An arginine projects from a helix of the target, a type II toxin-antitoxin death-on-curing family toxin from Coriobacteriia, and the third binding loop (CDR3) of a nanobody gathers around it. Nothing here has been tested at the bench: the structures and every effect on binding come from computation.

Target sequence: MIRPIEPLDKETILEIHRRKIAHFGGLDGVRDEGLLEAALAQPWQGFGGTELYPSIEEKAARLGYEVISQHPFADGNKRTGAAVIGVLLRAHGYRFKPRTEEFYDMVYGIADGSKSYDDLVSFVRANALR

Starting nanobody: QVQLQESGGGLVQPGGSLRLSCAASGRTSSIIAMSWFRQAPGKEREFVAVAIGSGGSTFYADSVQGRFTVSRDDAKNTVYLQMNSLKPEDTAVYYCAIVGDKGPLRLETYWGQGTQVTVSS

In silico complex, binder last:
Amino acid sequence: MIRPIEPLDKETILEIHRRKIAHFGGLDGVRDEGLLEAALAQPWQGFGGTELYPSIEEKAARLGYEVISQHPFADGNKRTGAAVIGVLLRAHGYRFKPRTEEFYDMVYGIADGSKSYDDLVSFVRANALR
Amino acid sequence: QVQLQESGGGLVQPGGSLRLSCAASGRTSSIIAMSWFRQAPGKEREFVAVAIGSGGSTFYADSVQGRFTVSRDDAKNTVYLQMNSLKPEDTAVYYCAIVGDKGPLRLETYWGQGTQVTVSS
């Protein structure tokens, strides 16, 4: 039986983004409100009553992937996408502590198109421990 | 470096209430999330609750949903856990944990030393 998984709300991702900008620099703000809202909704998309991303690992990967690849923010999309993966997993009781170099390579690969969503979900599954 | 100090644990009867506090000090501007975990004797440490950001998003383990409330005072970098309707099964060491920035793409979790909660008649 799968425990219900709650979406990360918009105000929370905006706060995460502001913190990343404040600490590490860049332009504050949302570049595309529609892309941000789509990214937040996509992990909960379904077809014919079946969720496309039923596990927390898949939801975290989908959310992170959309933020990194679709660039809903003016700056800090990589930082924010990486952070929401970790935060969403921890919010559901998982420990997520990948090797730093590997996580950097994954995030930059998503940003430049060399890594796919499937690459990211496999990476999350390998690094999300209970 | 961030330092955590839990307080508020103790002995309480079934059905009673306790409020735990965890104050963070040091480089607190990097804190993204503040959470509670617990570990009962002979069991693995388990997630209890988390407040993310200014406390706008909260998440709870199924076993405490509706009985426990997590809240956060950003000005004091303090997370609280209000525990109501306590049961013997809630007996555990409760740990405060925070998620902070360690770099642009890196998060780190810092742990407190824990506070004992005992629910017994």
């Amino acid at each position: 039986m799968i425990r219900p998984i709650e979406p990360l709300d918009k105000e929370t991702i905006l706060e995460i983004h502001r913190r990343k900008i404040a600490h590490f620099g860049g332009l504050d703000g949302v570049r595309d409100e529609g892309l941000l809202e789509a990214a937040l909704a996509q992990p909960w998309q379904g077809f014919g009553g079946t969720e496309l991303y039923p596990s927390i690992e898949e939801k975290a990967a989908r959310l992170g992937y959309e933020v990194i690849s679709q660039h809903p923010f003016a700056d800090g999309n990589k930082r924010t996408g990486a952070a929401v993966i970790g935060v969403l997993l921890r919010a559901h009781g998982y420990r997520f502590k990948p090797r730093t170099e590997e996580f950097y390579d994954m995030v930059y690969g998503i940003a430049d198109g060399s890594k796919s969503y499937d690459d990211l979900v496999s990476f999350v599954r390998a690094n999300a421990l209970r | 470096q961030v330092q955590l100090q839990e307080s508020g644990g103790g002995l309480v009867q079934p059905g009673g209430s306790l409020r735990l506090s965890c104050a963070a000090s040091g480089r607190t501007s990097s804190i993204i999330a503040m959470s509670w975990f617990r570990q009962a004797p002979g069991k693995e440490r388990e997630f209890v609750a988390v407040a993310i950001g200014s406390g706008g998003s909260t998440f709870y383990a199924d076993s405490v949903q509706g009985r426990f409330t997590v809240s956060r005072d950003d000005a004091k970098n303090t997370v609280y856990l209000q525990m109501n309707s306590l049961k013997p099964e809630d007996t555990a060491v409760y740990y405060c944990a925070i998620v902070g920035d360690k770099g642009p793409l890196r998060l780190e979790t810092y742990w407190g030393q824990g506070t004992q909660v005992t629910v017994s008649s």

That arginine is target Arg90. At the start, CDR3 also reaches target Lys20, Phe24, Arg79 and Tyr104, while CDR2 lies against target Asp9, Thr12 and Glu15. Numbering is sequential along each chain and follows no antibody scheme. Every change is in the nanobody, and each variant is compared with its parent, the best design so far.

## Positions 53, 104 and 105

What happens when Gly53Phe in CDR2 joins Pro104Val and Leu105Val in CDR3?

Result: Predicted binding is reduced. Phe53 adds packing on target Thr12, Glu15, Ile16 and Arg19, but neighboring Ser54 loses its hydrogen bonds to target Glu15. Val104 keeps the proline's contacts, while the shorter Val105 no longer reaches target Lys78, Arg79, Val107 or Tyr108. Either loss could matter, and the starting design remains the parent.

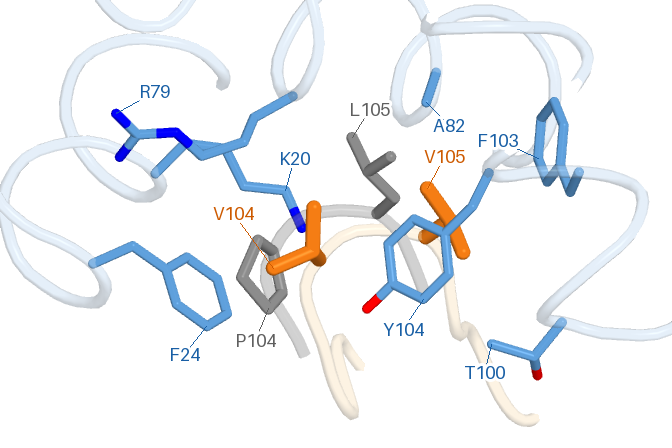
Leu105Val and Pro104Val near target Phe24, Arg79 and Tyr104, with old side chains gray, new ones orange and target residues blue. Each close-up shows one of several predicted models, with close polar atoms joined by dashes; only those that persist from model to model count as bonds in the text.

## Position 54

How does Ser54Leu in CDR2 fare?

Result: Predicted binding is essentially unchanged. Leucine keeps the backbone hydrogen bond to target Glu15 and replaces the serine's side-chain bond with packing, apparently an even trade. The parent stays.

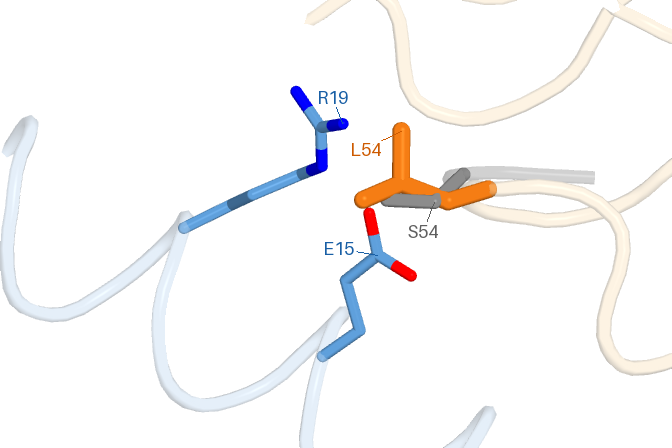
Ser54Leu beside target Glu15 and Arg19.

## Position 106

What follows from reversing a CDR3 charge with Arg106Asp?

Result: Predicted affinity increases. Aspartate still hydrogen-bonds to target Thr100, though it loses the arginine's packing there, and binder Leu105 gains contact with target Ala82. Shedding a positive charge near target Lys97 and Arg99 may be the benefit. This variant becomes the parent.

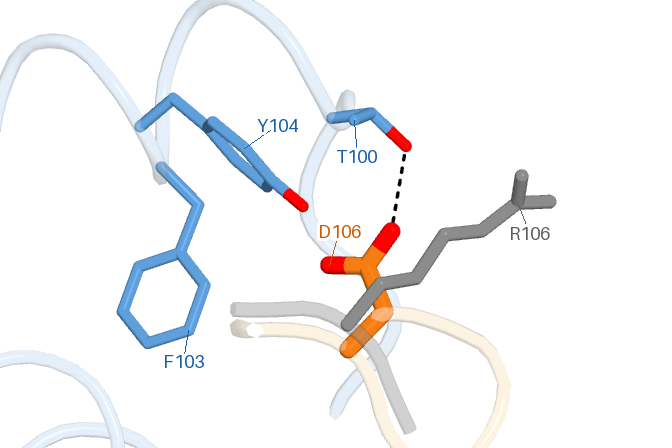
Arg106Asp with target Thr100, Phe103 and Tyr104.

## Position 107

What does Leu107Phe do in CDR3?

Result: The change is predicted to diminish binding. Leucine lies against target Ala83, Gly86 and Val87, and its backbone hydrogen-bonds to target Arg90. The ring packs on target Lys20 and Ala83 instead, and that bond disappears, which may be the cost in this parent. The change is dropped.

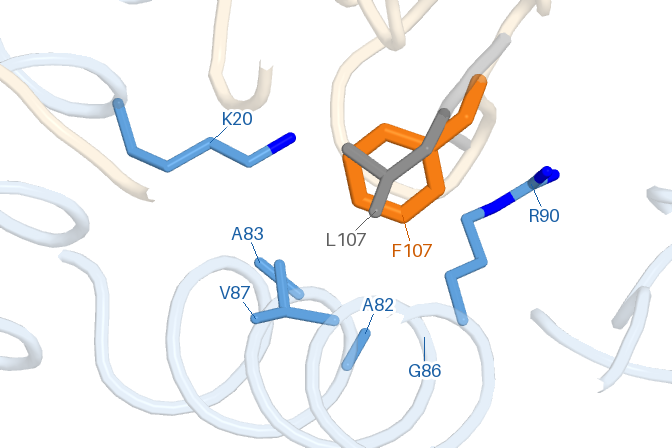
Leu107Phe among target Lys20, Ala83, Val87 and Arg90.

## Positions 52 and 57

How do Ile52Tyr and Ser57Asn act together in CDR2?

Result: The variant is inferior by the score and is set aside. Tyr52 extends the packing to target Pro7, Leu88 and Ala91. However, Asn57 trades the serine's hydrogen bonds to target Asp9 and Thr12 for one to the backbone of target Glu6, and binder Ser54 lets go of target Glu15. The extra bulk may displace the loop's polar contacts.

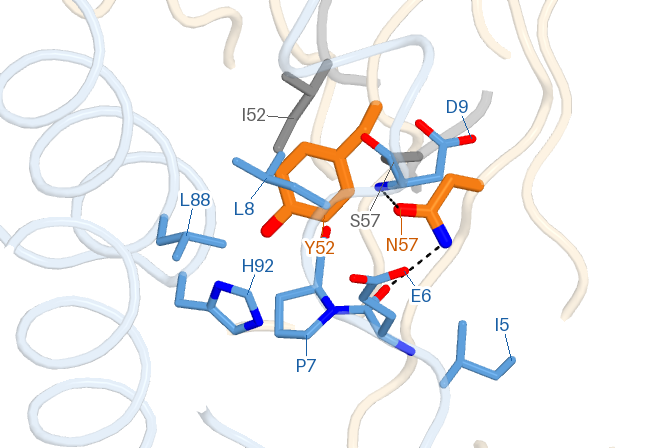
Ile52Tyr and Ser57Asn near target Glu6, Pro7, Asp9 and Leu88.

## Positions 103 and 105

What comes of pairing Gly103Met with Leu105Tyr in CDR3?

Result: Predicted affinity decreases, so the parent is kept. Met103, like the glycine, hardly meets the target. Tyr105 gains a hydrogen bond to target Tyr108 but loses packing on target Ala82 and Val107 and the backbone bond to target Tyr104. A hydroxyl may fit this pocket poorly, though the methionine could also be responsible.

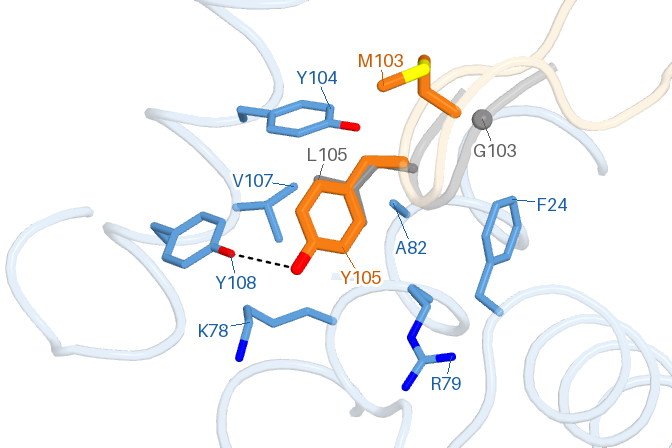
Leu105Tyr and Gly103Met near target Phe24, Tyr104 and Tyr108.

## Positions 30 and 56

What is the effect of Ser30Asp in CDR1 with Gly56Pro in CDR2?

Result: Predicted binding holds about level. Asp30 rests on target His23, which the serine only grazed, and Pro56 only brushes target Asp9. Both positions seem peripheral, and neither change is retained.

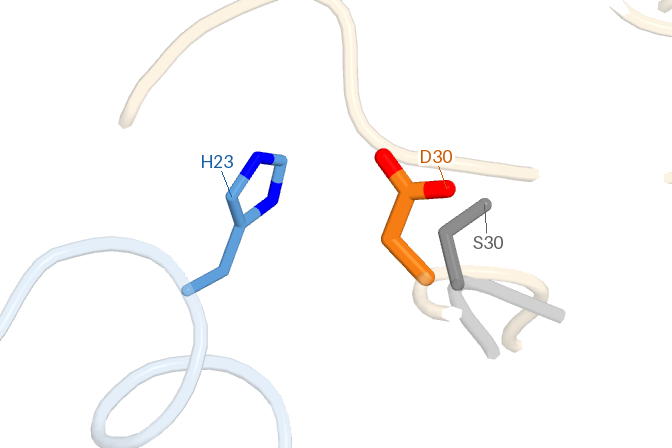
Ser30Asp next to target His23.

## Positions 106 and 109

How does the design respond to Asp106Phe and Thr109Asp in CDR3?

Result: Predicted binding is greatly improved. Phe106 gives up the hydrogen bond to target Thr100 and packs against that residue and target Phe103. Asp109 turns the threonine's hydrogen bond with target Arg90 into a salt bridge. Covering a nonpolar surface and pairing a charge are both plausible gains, but their shares cannot be separated. Both pass into the new parent.

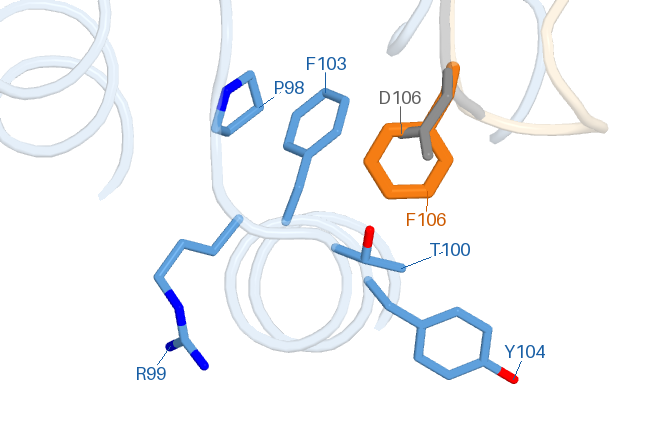
Asp106Phe with target Pro98, Thr100, Phe103 and Tyr104.

## Positions 30, 101 and 103

What do Ser30Leu in CDR1 and Asp101Glu and Gly103Ala in CDR3 do together?

Result: The score barely moves, and the parent stands. Leu30 packs on target His23. Glu101 keeps the salt bridge to target Lys20 and the hydrogen bond to target His23, adding some packing, while Ala103 keeps the backbone bond to target Lys20. The same polar links survive, which probably explains the tie.

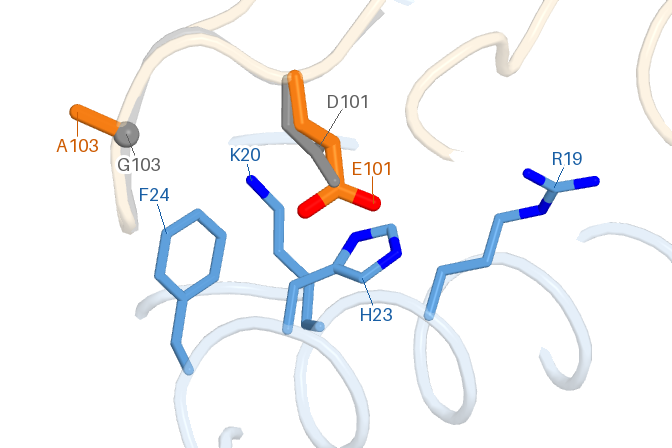
Asp101Glu and Gly103Ala facing target Arg19, Lys20, His23 and Phe24.

## Position 105

What does Leu105Phe do on its own?

Result: Predicted affinity stays about the same. The ring keeps the leucine's packing partners and adds target Phe103 and Tyr108, while binder Asp101 loses touch with target Phe24. The pocket evidently has room, but wider contact brings no clear gain. The parent keeps its leucine.

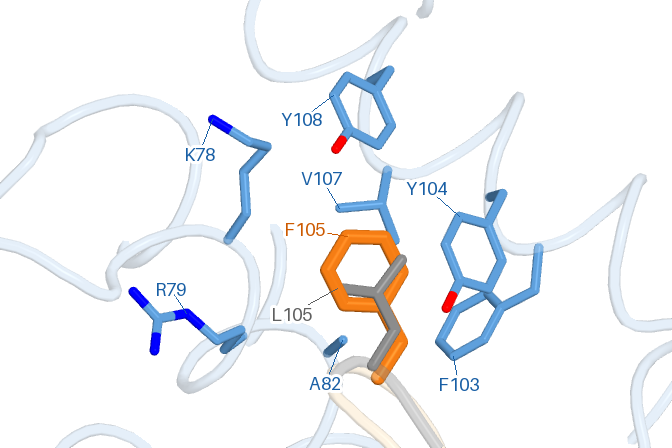
Leu105Phe among target Lys78, Arg79, Phe103, Tyr104 and Tyr108.

## Positions 30, 59 and 104

How does a variant with Ser30Ala, Phe59Met and Pro104Tyr, one change in each CDR, compare?

Result: Predicted binding is sharply reduced, and the variant is discarded. Ala30 stays at the margin. Met59 loses the phenylalanine's contact with target Leu8. Tyr104 of the binder keeps the proline's contacts and adds a hydrogen bond to target Arg79. These small shifts hardly explain the drop; losing the proline's constraint on the loop, or the flat ring at 59, might.

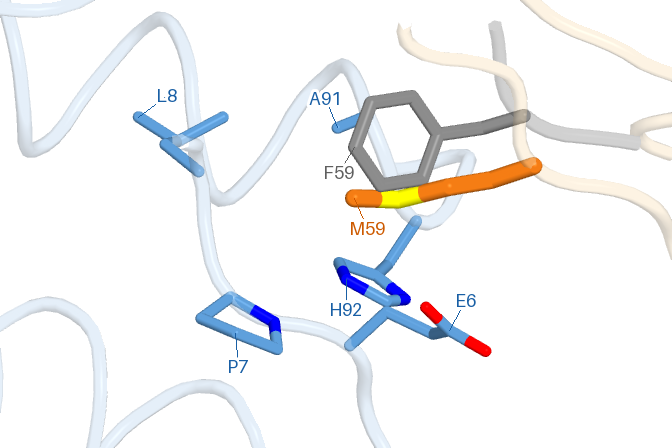
Phe59Met against target Glu6, Leu8, Ala91 and His92.

## Positions 54 and 104

What happens with Ser54Arg in CDR2 and Pro104Trp in CDR3?

Result: Predicted affinity decreases steeply. Arg54 replaces the serine's side-chain hydrogen bond with a salt bridge to target Glu15, but sits near the like charge of target Arg19. Trp104 adds packing on target Tyr104. Every variant lacking the proline has fallen behind, suggesting that it shapes the loop, although it is never replaced alone. The parent is unaltered.

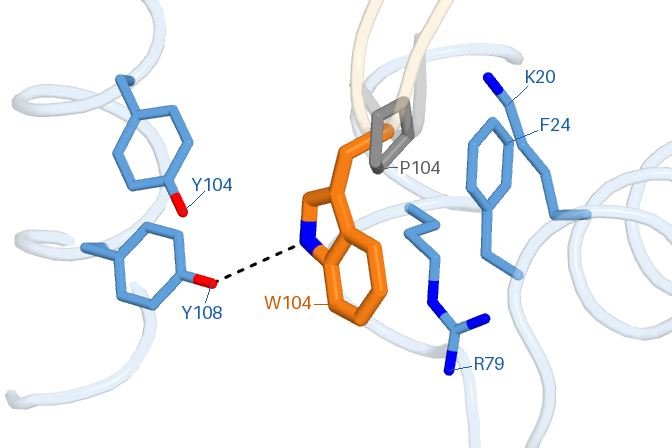
Pro104Trp near target Lys20, Phe24, Arg79 and Tyr104.

## Position 107 in the current parent

How does Leu107Phe fare alongside binder Phe106 and Asp109?

Result: This time predicted binding is about unchanged. The ring leaves target Gly86 and Arg90, keeps target Ala83, and gains target Lys20 and Val87. In this parent the leucine has no backbone bond to target Arg90 to lose, which may be why the earlier penalty vanishes. The change is not adopted here.

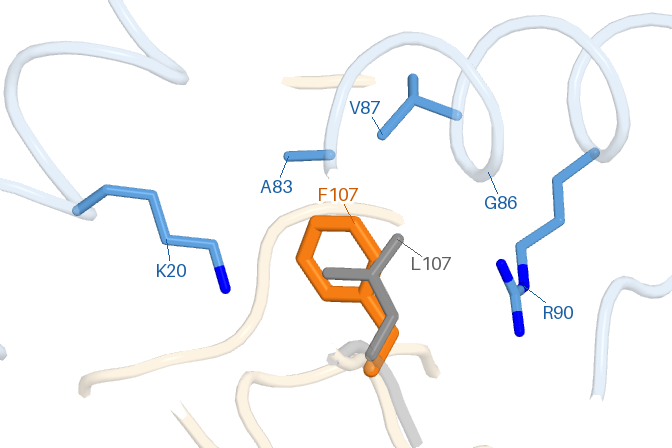
Leu107Phe with target Lys20, Ala83, Gly86, Val87 and Arg90.

## Positions 54 and 57

What do Ser54Lys and Ser57Thr do in CDR2?

Result: The pair is predicted to diminish binding and is not kept. Thr57 hydrogen-bonds to target Asp9 and Thr12, which this parent's serine only skims. Lys54 loses the side-chain bond to target Glu15 and brings a positive charge close to target Arg19. Since neutral leucine was tolerated at 54, the charge is a likely suspect.

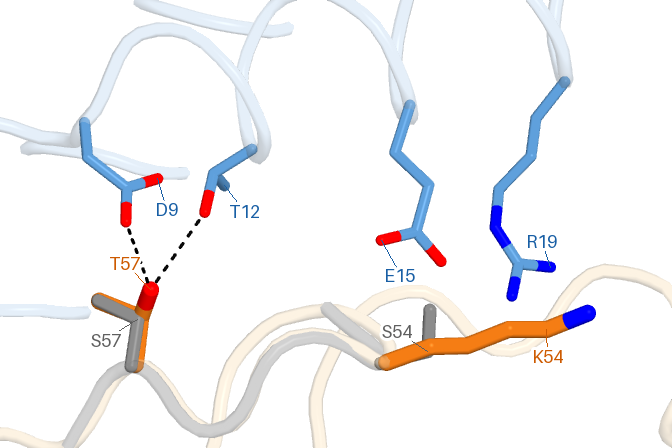
Ser54Lys and Ser57Thr opposite target Asp9, Thr12, Glu15 and Arg19.

## Positions 54 and 105

What is the outcome of Ser54Arg with Leu105Val?

Result: This variant ranks below the parent by the score. Arg54 packs on target Glu15 and keeps the backbone bond, but forms no salt bridge here. Val105 again withdraws from target Lys78, Arg79 and Val107, so it seems too short for the pocket. Either change could account for the decline, and both are dropped.

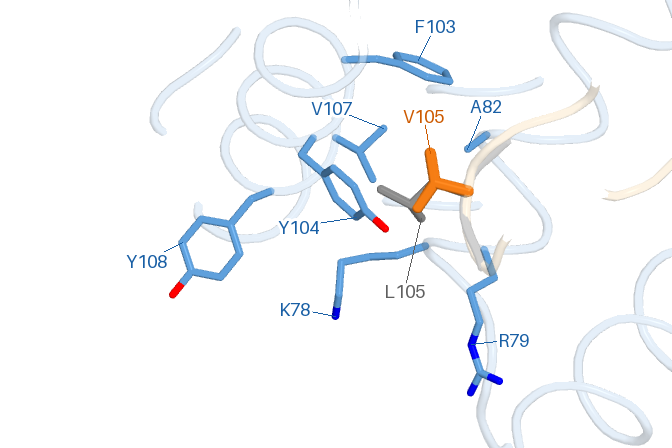
Leu105Val among target Lys78, Arg79, Ala82, Tyr104 and Val107.

## Positions 99, 105 and 107

What happens when Val99Thr, Leu105Phe and Leu107Phe are combined in CDR3?

Result: The combination is predicted to boost binding and becomes the parent. Thr99 packs on target Arg90 as valine did. Phe105 adds target Phe103 and Tyr108, and Phe107 moves onto target Lys20 and Val87. Each ring alone was neutral in the same parent, so the gain may come from their cooperation or from the threonine, which may suit a charged neighbor. The contacts do not settle which.

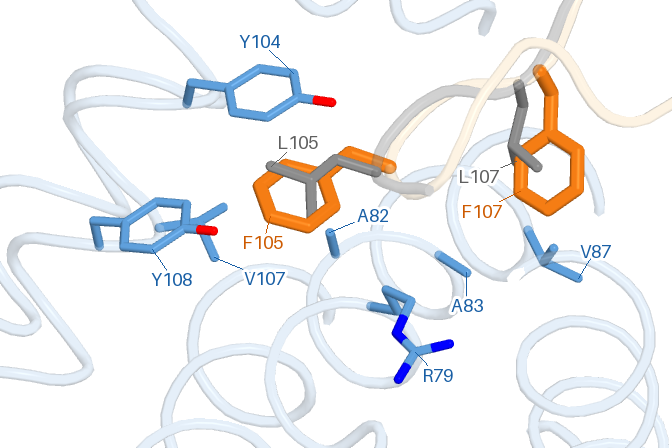
Leu105Phe and Leu107Phe against target Arg79, Ala83, Val87, Tyr104 and Tyr108.

## The overall best design

The last variant is the best overall. It differs from the start by Val99Thr, Leu105Phe, Arg106Phe, Leu107Phe and Thr109Asp, all in CDR3. Its predicted binding is greatly improved over the start, and its interface is modelled with confidence.

Final nanobody: QVQLQESGGGLVQPGGSLRLSCAASGRTSSIIAMSWFRQAPGKEREFVAVAIGSGGSTFYADSVQGRFTVSRDDAKNTVYLQMNSLKPEDTAVYYCAITGDKGPFFFEDYWGQGTQVTVSS

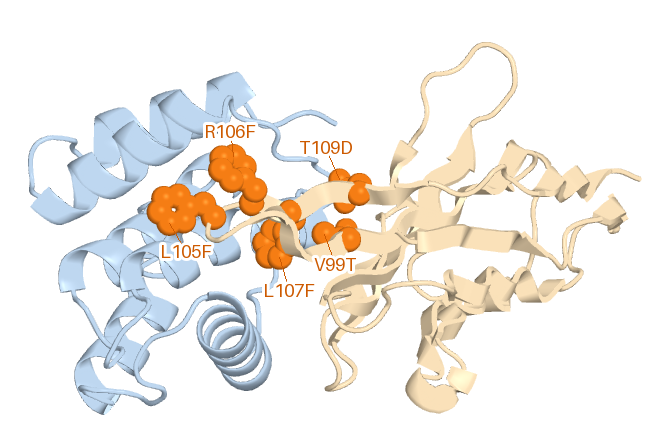
The whole final complex, with the target pale blue, the binder pale orange and side chains that differ from the start as orange spheres.

## What this target wants

The predictions favor a large nonpolar stretch at binder positions 105 to 107, bordered by acids. Phe105 fills the pocket lined by target Lys78, Arg79, Ala82, Tyr104 and Tyr108, while Phe106 covers target Thr100 and Phe103, and Phe107 reaches target Ala83 and Val87. The rings at 105 and 107 come out ahead only together and with Thr99. Binder Asp109 pairs with target Arg90, and an acid at binder 101 pairs with target Lys20.

They also favor keeping binder Pro104 and the original CDR2: Ile52 and Phe59 for packing around target Ala91, an uncharged residue at 54 beside target Glu15, and serine at 57 by target Asp9 and Thr12. Binder position 30 appears permissive.

The predictions disfavor arginine at binder 106 and, on evidence from combined changes only, a positive charge at 54, valine or tyrosine at 105, bulky rings at 52 or 53, and loss of Pro104 or Phe59. Added contacts alone are a poor guide, since several variants gain them while predicted affinity decreases.